# Reading a nanobody interface on YjcQ, one mutation at a time

The target is YjcQ protein from Bacillales, and the binder is a nanobody.

Target sequence: MMELDKKQQVLVAIYTEYQKDLPNMSSVNHESLEMDEEIFVVALEKLLNEGLIIDVDFYLGGDYSLQTTKMTSYGLNYVEEKLGIEPTLSGAEKVKEVAKQATQFGYNELKDFASKVVAELLKG

Starting nanobody sequence: QVQLQESGGGLEQAGDSLRLSCAASGLTSGAYLMGWFRQAPGKEREFVAYIDNINSRRYYTNSVKGRFTISRDNAKNTVYLQMNSLKPEDTAVYYCARSDTSGESFYPEDYDYWGQGTQVTVSS

Every structure and every binding outcome below is a computer prediction from modelled complexes, not a laboratory measurement. Residues are numbered sequentially along each chain, so the nanobody numbers don't follow an antibody scheme.

## F106 in CDR3 and S56 in CDR2

Is predicted binding to the target preserved, improved, or reduced following F106R, a mutation in the nanobody's CDR3? Reduced, so the starting design remains the working design. F106 rests its aromatic ring on the target's L60, a greasy loop residue. R106 still lies against L60, but it brings a positive charge to a surface that offers it no partner there. That mismatch probably contributes to the loss. The model also loses a hydrogen bond elsewhere, between the binder's Y59 and the target's E45.

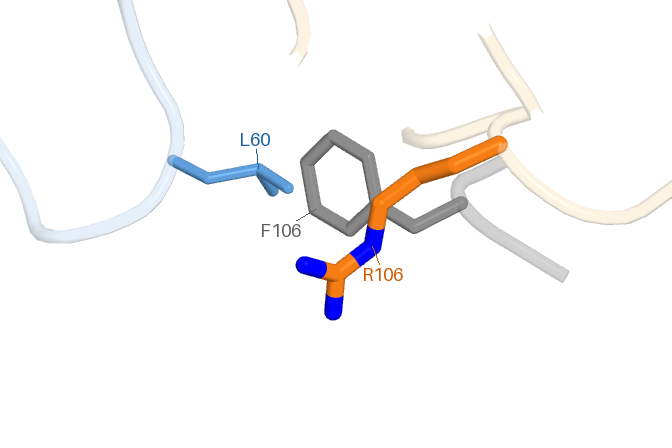
Close-up of F106R beside the target's L60, with the old side chain in gray, the new one in orange and the target residue in blue. These views use one predicted model apiece and draw its polar contacts as dashes; the text follows the consensus of the predictions, so the two can differ.

Is the predicted binding lower or higher after S56G in CDR2 and Y107S in CDR3, made together? Neither; it is essentially the same, and the working design doesn't change. S56 only grazes the target's D55, and G56 does likewise. Y107 has no lasting contact with the target, and neither does S107. With so little touching the target before or after, a flat result is unsurprising, though a paired test can't show that each mutation is neutral alone.

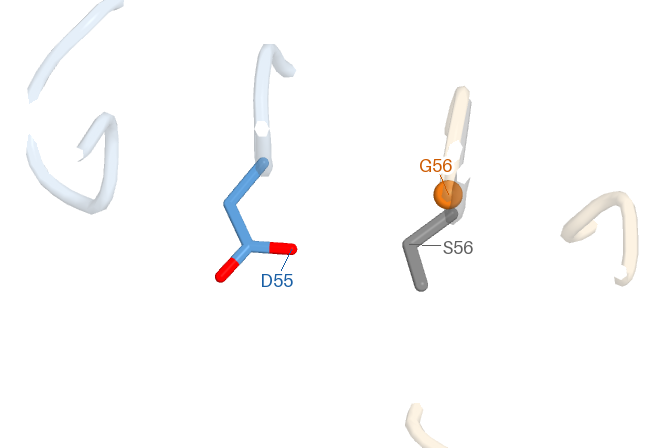
Close-up of S56G near the target's D55.

## R58, Y59 and R57 along the target strand

Would a variant carrying R58L in CDR2 and F106Y in CDR3 be expected to bind less well than the working design? Yes, far less well, and it is set aside. R58 is heavily engaged: its positive charge forms salt bridges with the target's D55 and D57, its side chain hydrogen-bonds to T68, and its backbone pairs with that of F58. Leucine can't supply the charge, which is a likely part of the problem. The variant has no reliable modelled arrangement, however, so its new contacts can't be read. Nor can the damage be divided between L58 and Y106.

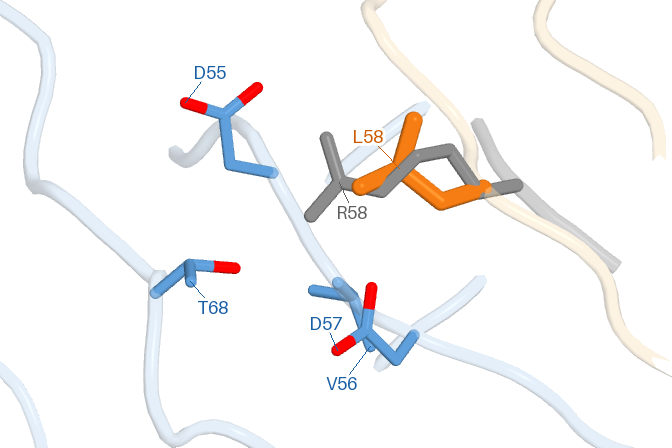
Close-up of R58L with the target's D55, V56, D57 and T68.

Is predicted binding preserved, improved, or reduced following R58K and Y59G, neighbouring mutations in CDR2? Preserved, and the working design stays as it is. K58 keeps a positive charge and a salt bridge to the target's D57, while its backbone hydrogen-bonds to V56 and F58. It gives up the salt bridge to D55 and the hydrogen bond to T68. G59 loses more: Y59 had bonded to E45 and stacked against F58, and glycine has no side chain to do either. Elsewhere, N55, S56 and R57 gain contacts with D55 and E45, while F47 lets go of L60. Retaining the charge at 58 may help the pair hold level, but the two effects can't be separated.

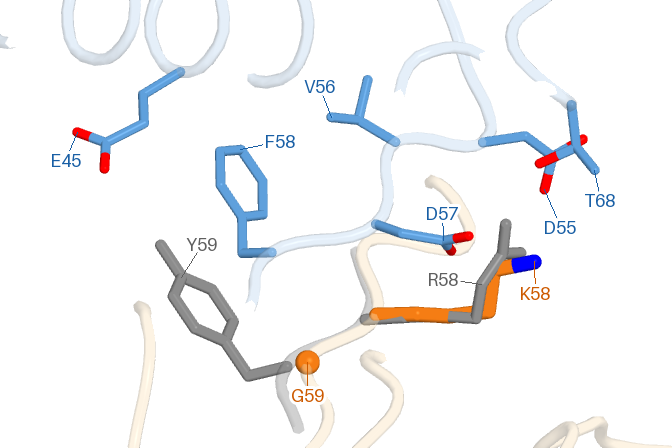
Close-up of R58K and Y59G with the target's E45, D55, V56, D57, F58 and T68.

Is the predicted binding lower or higher after R57M in CDR2? Higher, and M57 is carried forward into the new working design. R57 hydrogen-bonds to the target's N49 and lies against F58. M57 gives up that bond and rests on both L48 and F58. A flexible, nonpolar side chain is a reasonable match for those two residues, which may outweigh the lost bond. The neighbours shift as well: N55 gains a backbone hydrogen bond with D55, and S56 settles against the same target residue.

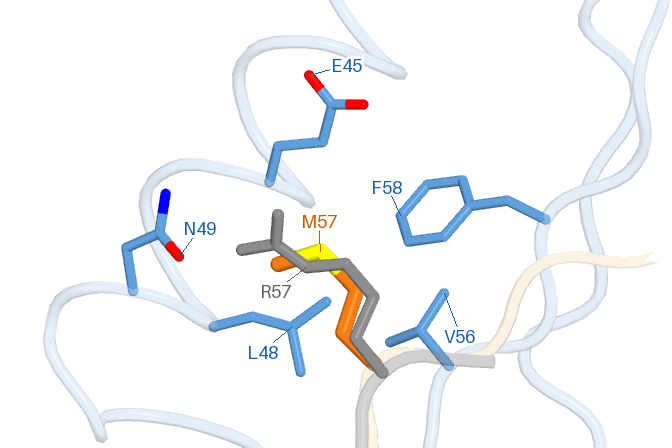
Close-up of R57M with the target's E45, L48, N49, V56 and F58.

Would a variant with R58G in CDR2 and E104Y in CDR3 be predicted to bind less well than the working design? Yes, far less well, so neither mutation is kept. In the M57 background, R58 still bridges the target's D55 and D57, bonds to T68, and pairs through its backbone with V56 and F58. Glycine removes the whole charged side chain, a plausible source of trouble. E104 sits near the target's E45, where two negative charges should repel, so replacing it might look attractive. Any such relief doesn't rescue this pair. The model offers no dependable pose, and the separate effects remain unknown.

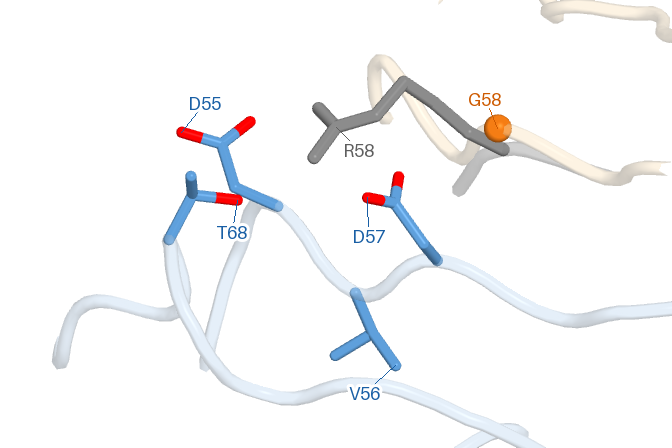
Close-up of R58G with the target's D55, V56, D57 and T68.

Is predicted binding preserved, improved, or reduced following Y59D in CDR2? Reduced, and by a large margin; the working design keeps Y59. This tyrosine does two jobs, hydrogen-bonding to the target's E45 and laying its ring against F58. Aspartate has no ring, and it would bring a negative charge towards the already negative E45. That repulsion is a likely reason for the drop, although the variant's own contacts can't be read with confidence.

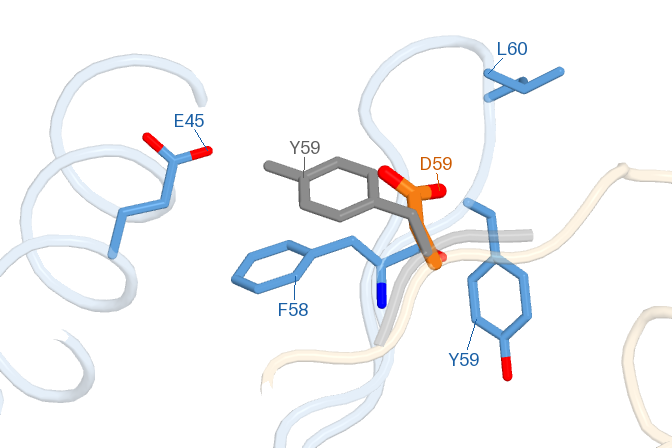
Close-up of Y59D with the target's E45, F58, Y59 and L60.

Is the predicted binding lower or higher after R58Y and Y59E together? Much lower, and the working design stands. Y58 lacks the positive charge that R58 directs at the target's D55 and D57. E59, like aspartate, would place a negative charge near E45 while losing the ring that covers F58. Both changes look unfavourable on charge alone, but they arrive together and no trustworthy pose emerges, so neither can be singled out.

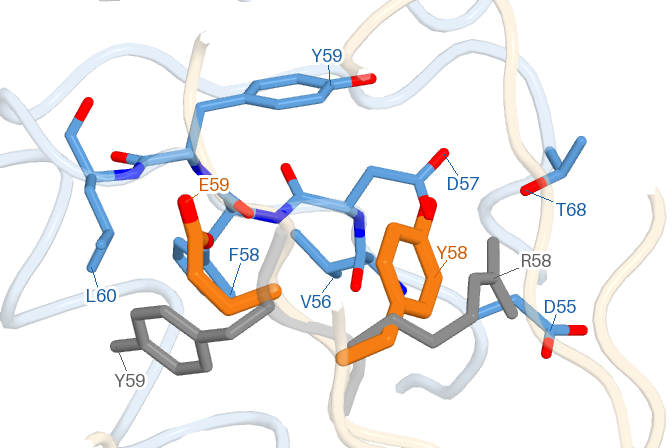
Close-up of R58Y and Y59E, laid onto the earlier design's pose, with the target's D55, V56, D57, F58, Y59, L60 and T68.

## N55 beside the helix, and R58 again

Would the N55R variant, changed in CDR2, be predicted to bind less well than the working design? No, about as well, so N55 stays. N55 touches the target's L48 and I54, its side chain bonds to the backbone of L48, and its own backbone bonds to D55. R55 reaches N49 instead, resting on it and hydrogen-bonding to its backbone. Around it, S56 loses its contact with D55, M57 its contact with F58, and R58 one backbone bond to V56. The new polar contacts may roughly offset those losses.

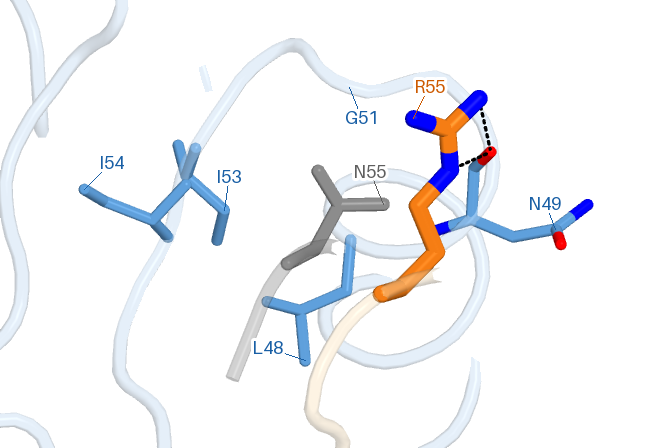
Close-up of N55R with the target's L48, N49, G51, I53 and I54.

Is predicted binding preserved, improved, or reduced following R58E and Y59L in CDR2? Reduced, again by a large margin, and the pair is dropped. E58 would reverse the charge facing the target's D55 and D57, turning attraction into likely repulsion. L59 stays greasy, but it can't make the hydrogen bond Y59 forms with E45, and it has no aromatic ring for F58. The modelled pose is too uncertain to show what replaces these contacts, and the blame can't be apportioned.

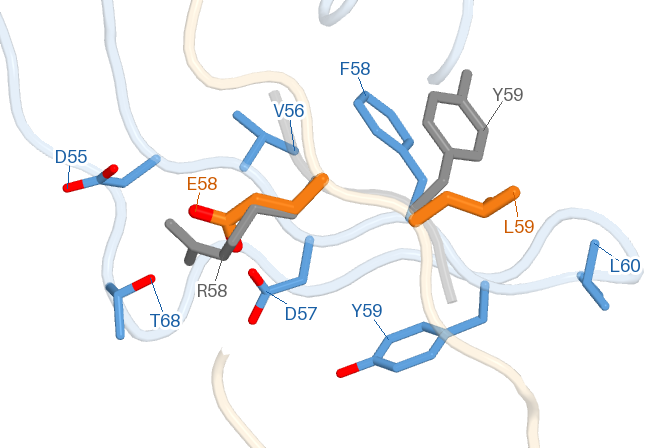
Close-up of R58E and Y59L with the target's D55, V56, D57, F58, Y59, L60 and T68.

Is the predicted binding lower or higher after R58H, this time with nothing else altered? Lower, so R58 is retained. H58 keeps the backbone hydrogen bonds to the target's V56 and F58, and its side chain still touches and bonds to D57. What goes are the salt bridges to D55 and D57 and the bond to T68. Histidine is smaller than arginine and mostly uncharged at neutral pH, so weaker attraction to the two aspartates is a sensible explanation.

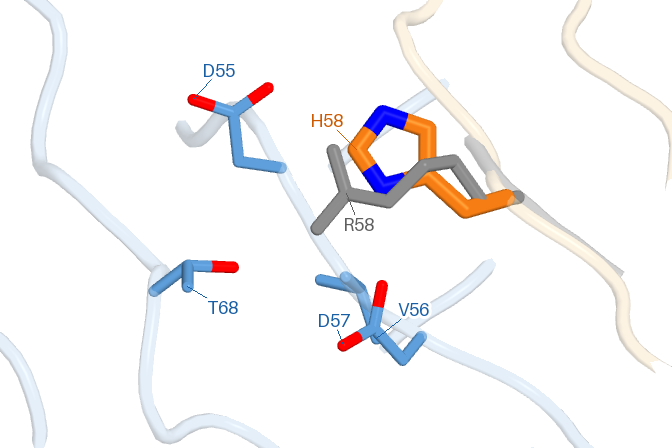
Close-up of R58H with the target's D55, V56, D57 and T68.

## F106 and L33

Would the F106L variant be predicted to bind less well than the working design? Yes, less well, and F106 stays in CDR3. L106 still covers the target's L60, so being greasy doesn't seem to be enough here. Leucine is smaller and lacks an aromatic ring, which probably makes for a poorer cover. The surroundings loosen too: N55 and R58 each lose a backbone bond, to D55 and V56 respectively, and S56 no longer rests on D55.

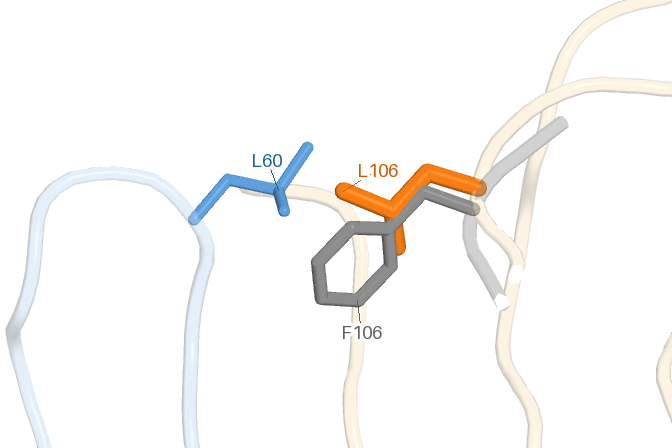
Close-up of F106L beside the target's L60.

Is predicted binding preserved, improved, or reduced following L33G in CDR1? Improved, and G33 joins M57 in the new working design. L33 has no lasting contact with the target, and G33 has none either. The direct contacts therefore don't explain the gain. Glycine is smaller and more flexible than leucine, so an effect within the nanobody is possible, but nothing in the interface demonstrates one.

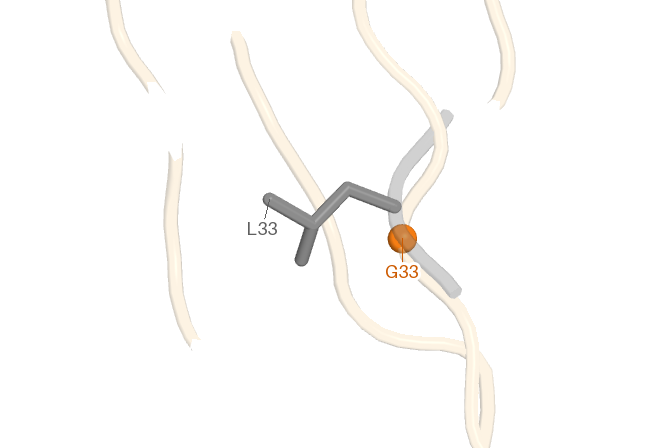
Close-up of L33G, with no target residue near enough to be drawn.

## CDR2 from 55 to 58, with partners in CDR3

Is the predicted binding lower or higher after M57W in CDR2 and F106M in CDR3? Much lower, and the working design keeps both original residues. W57 holds on to the target's E45, L48 and F58 and adds N49, so it loses no partner. M106, by contrast, only skims L60, where F106 sat firmly. N62 gains a bond to L60's backbone, but N55 leaves L48 and K65 leaves D63. The weakened cover over L60 may matter, though the bulk of tryptophan could also contribute, and the pair doesn't settle which.

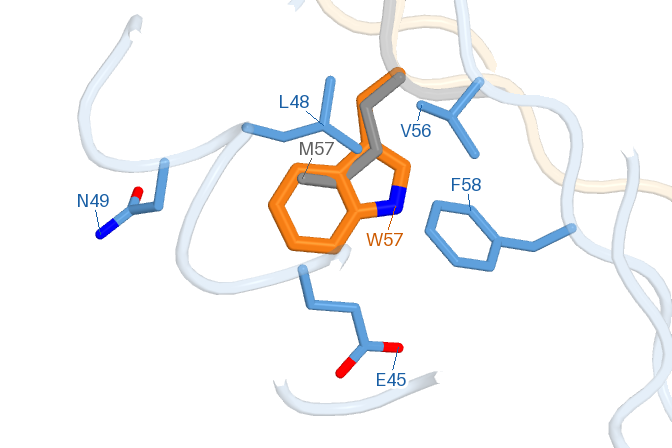
Close-up of M57W with the target's E45, L48, N49, V56 and F58.

Would the R58Q variant be predicted to bind less well than the working design? Yes, less well, so arginine remains. Q58 keeps hydrogen bonds to both of the target's aspartates, D55 and D57, and its backbone still pairs with V56 and F58. It has no charge, however, so the salt bridges disappear, along with the bond to T68. The missing charge is the likeliest reason that such a well-connected replacement falls short. K65 also loses its packing against D63.

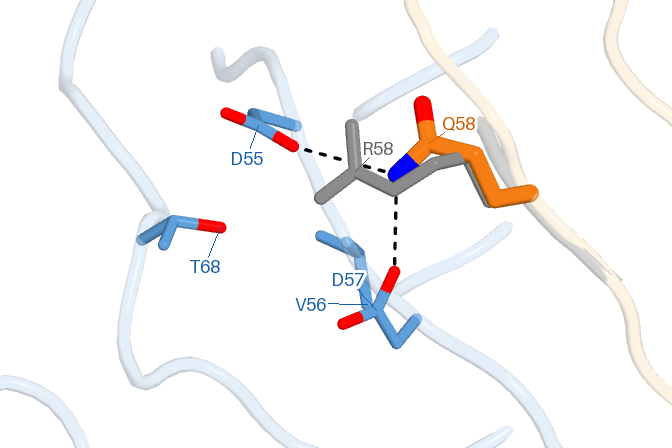
Close-up of R58Q with the target's D55, V56, D57 and T68.

Is predicted binding preserved, improved, or reduced following N55F in CDR2? Reduced, and N55 is kept. F55 lies across the target's L48, N49 and G51, so there is no shortage of contact. It can't make the side-chain hydrogen bond N55 forms with L48's backbone, and the backbone bond to D55 goes too. A large, greasy ring placed partly over polar N49 may be a poor exchange for those bonds. N62 gains a bond to L60's backbone, while S56 loses its backbone bond to V56 and K65 its packing on D63.

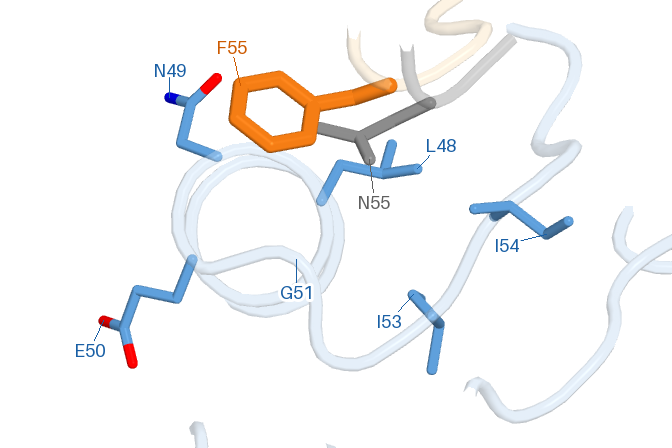
Close-up of N55F with the target's L48, N49, E50, G51, I53 and I54.

Is the predicted binding lower or higher after S56H, one position along? Lower, and S56 stays. This small serine rests on the target's D55 and pairs through its backbone with V56. H56 has no lasting contact with the target. Its greater bulk is a plausible cause, since a small residue can sit close where a larger one may not. N62 gains a bond to L60's backbone, but N55 loses its backbone bond to D55 and K65 its packing on D63.

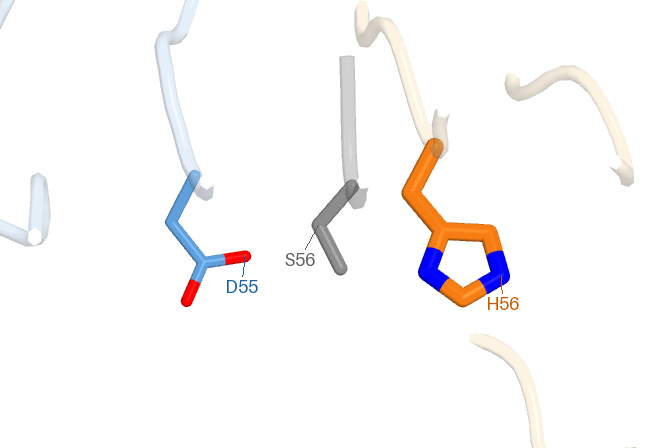
Close-up of S56H near the target's D55.

Would a variant with M57R in CDR2 and S102D in CDR3 be predicted to bind less well than the working design? No, it would bind better, and both mutations are carried forward alongside G33. R57 returns the residue found in the starting design. It lies along the target's L48 and F58 and regains a hydrogen bond to N49, while giving up M57's contact with E45. S56 now touches I54 and gains a backbone bond to D55, but N55 loses its bonds to L48 and D55. Arginine's ability to combine packing with a polar contact may help. D102, like S102, has no lasting contact with the target, so its share of the gain is unclear.

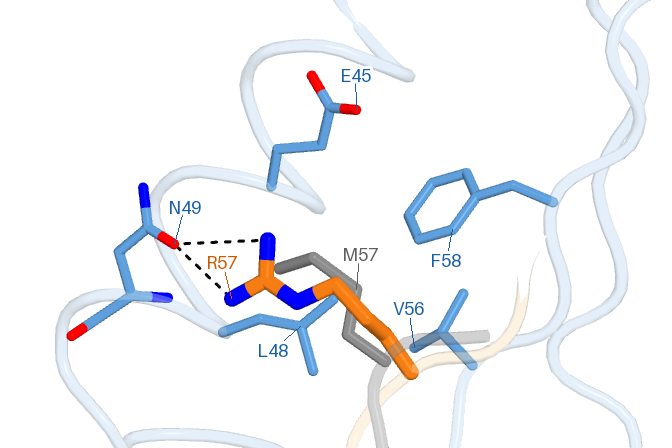
Close-up of M57R with the target's E45, L48, N49, V56 and F58.

## The assembled design

This last variant is the overall best, predicted to bind far better than the start. With R57 restored, it differs from the starting nanobody only by L33G and S102D, neither of which makes a lasting contact with the target.

Final nanobody sequence: QVQLQESGGGLEQAGDSLRLSCAASGLTSGAYGMGWFRQAPGKEREFVAYIDNINSRRYYTNSVKGRFTISRDNAKNTVYLQMNSLKPEDTAVYYCARSDTDGESFYPEDYDYWGQGTQVTVSS

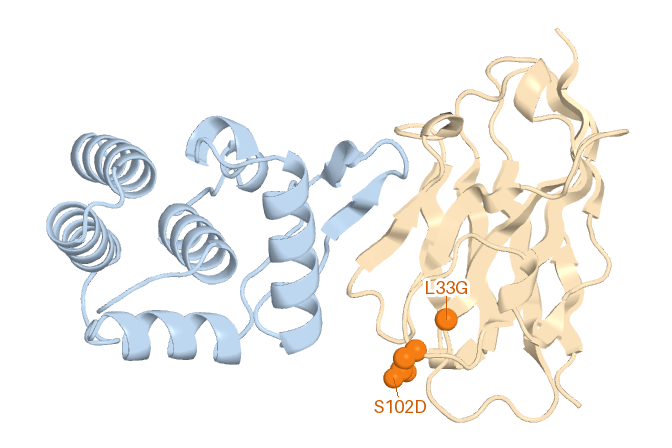
The whole final complex, with the target in pale blue, the nanobody in pale orange, and the side chains that differ from the start shown as orange spheres.

## What this target wants from a binder

The predictions favor a positive charge at binder position 58, facing the target's D55 and D57. Arginine is the best supported choice: histidine and glutamine each do worse alone, even though they keep some hydrogen bonds. Lysine holds level, but only alongside Y59G. Leucine, glycine, tyrosine and glutamate all appear in pairs that fare far worse, so they are poor bets without being individually condemned.

At 59, tyrosine suits both E45 and F58. Aspartate is the clear thing to avoid, and a negative charge near E45 is the likely reason. Glycine is tolerated beside R58K, so the ring may not be indispensable in every context.

At 106, phenylalanine is the favored cover for L60. Arginine and leucine are both worse alone, while tyrosine and methionine are tested only within failing pairs.

Position 57 is less settled. Methionine improves on arginine in the starting design, yet arginine returns in a better design together with S102D. A long, flexible side chain that can lie along L48 and F58 seems suitable; tryptophan looks risky, though it is tested only with F106M.

At 56, small is safer: histidine hurts, while glycine holds level alongside Y107S. At 55, asparagine or arginine is preferable to phenylalanine, which suggests keeping polar character there.

Finally, contacts aren't the whole story. L33G helps without touching the target, so positions outside the interface deserve testing too, with their explanations left open.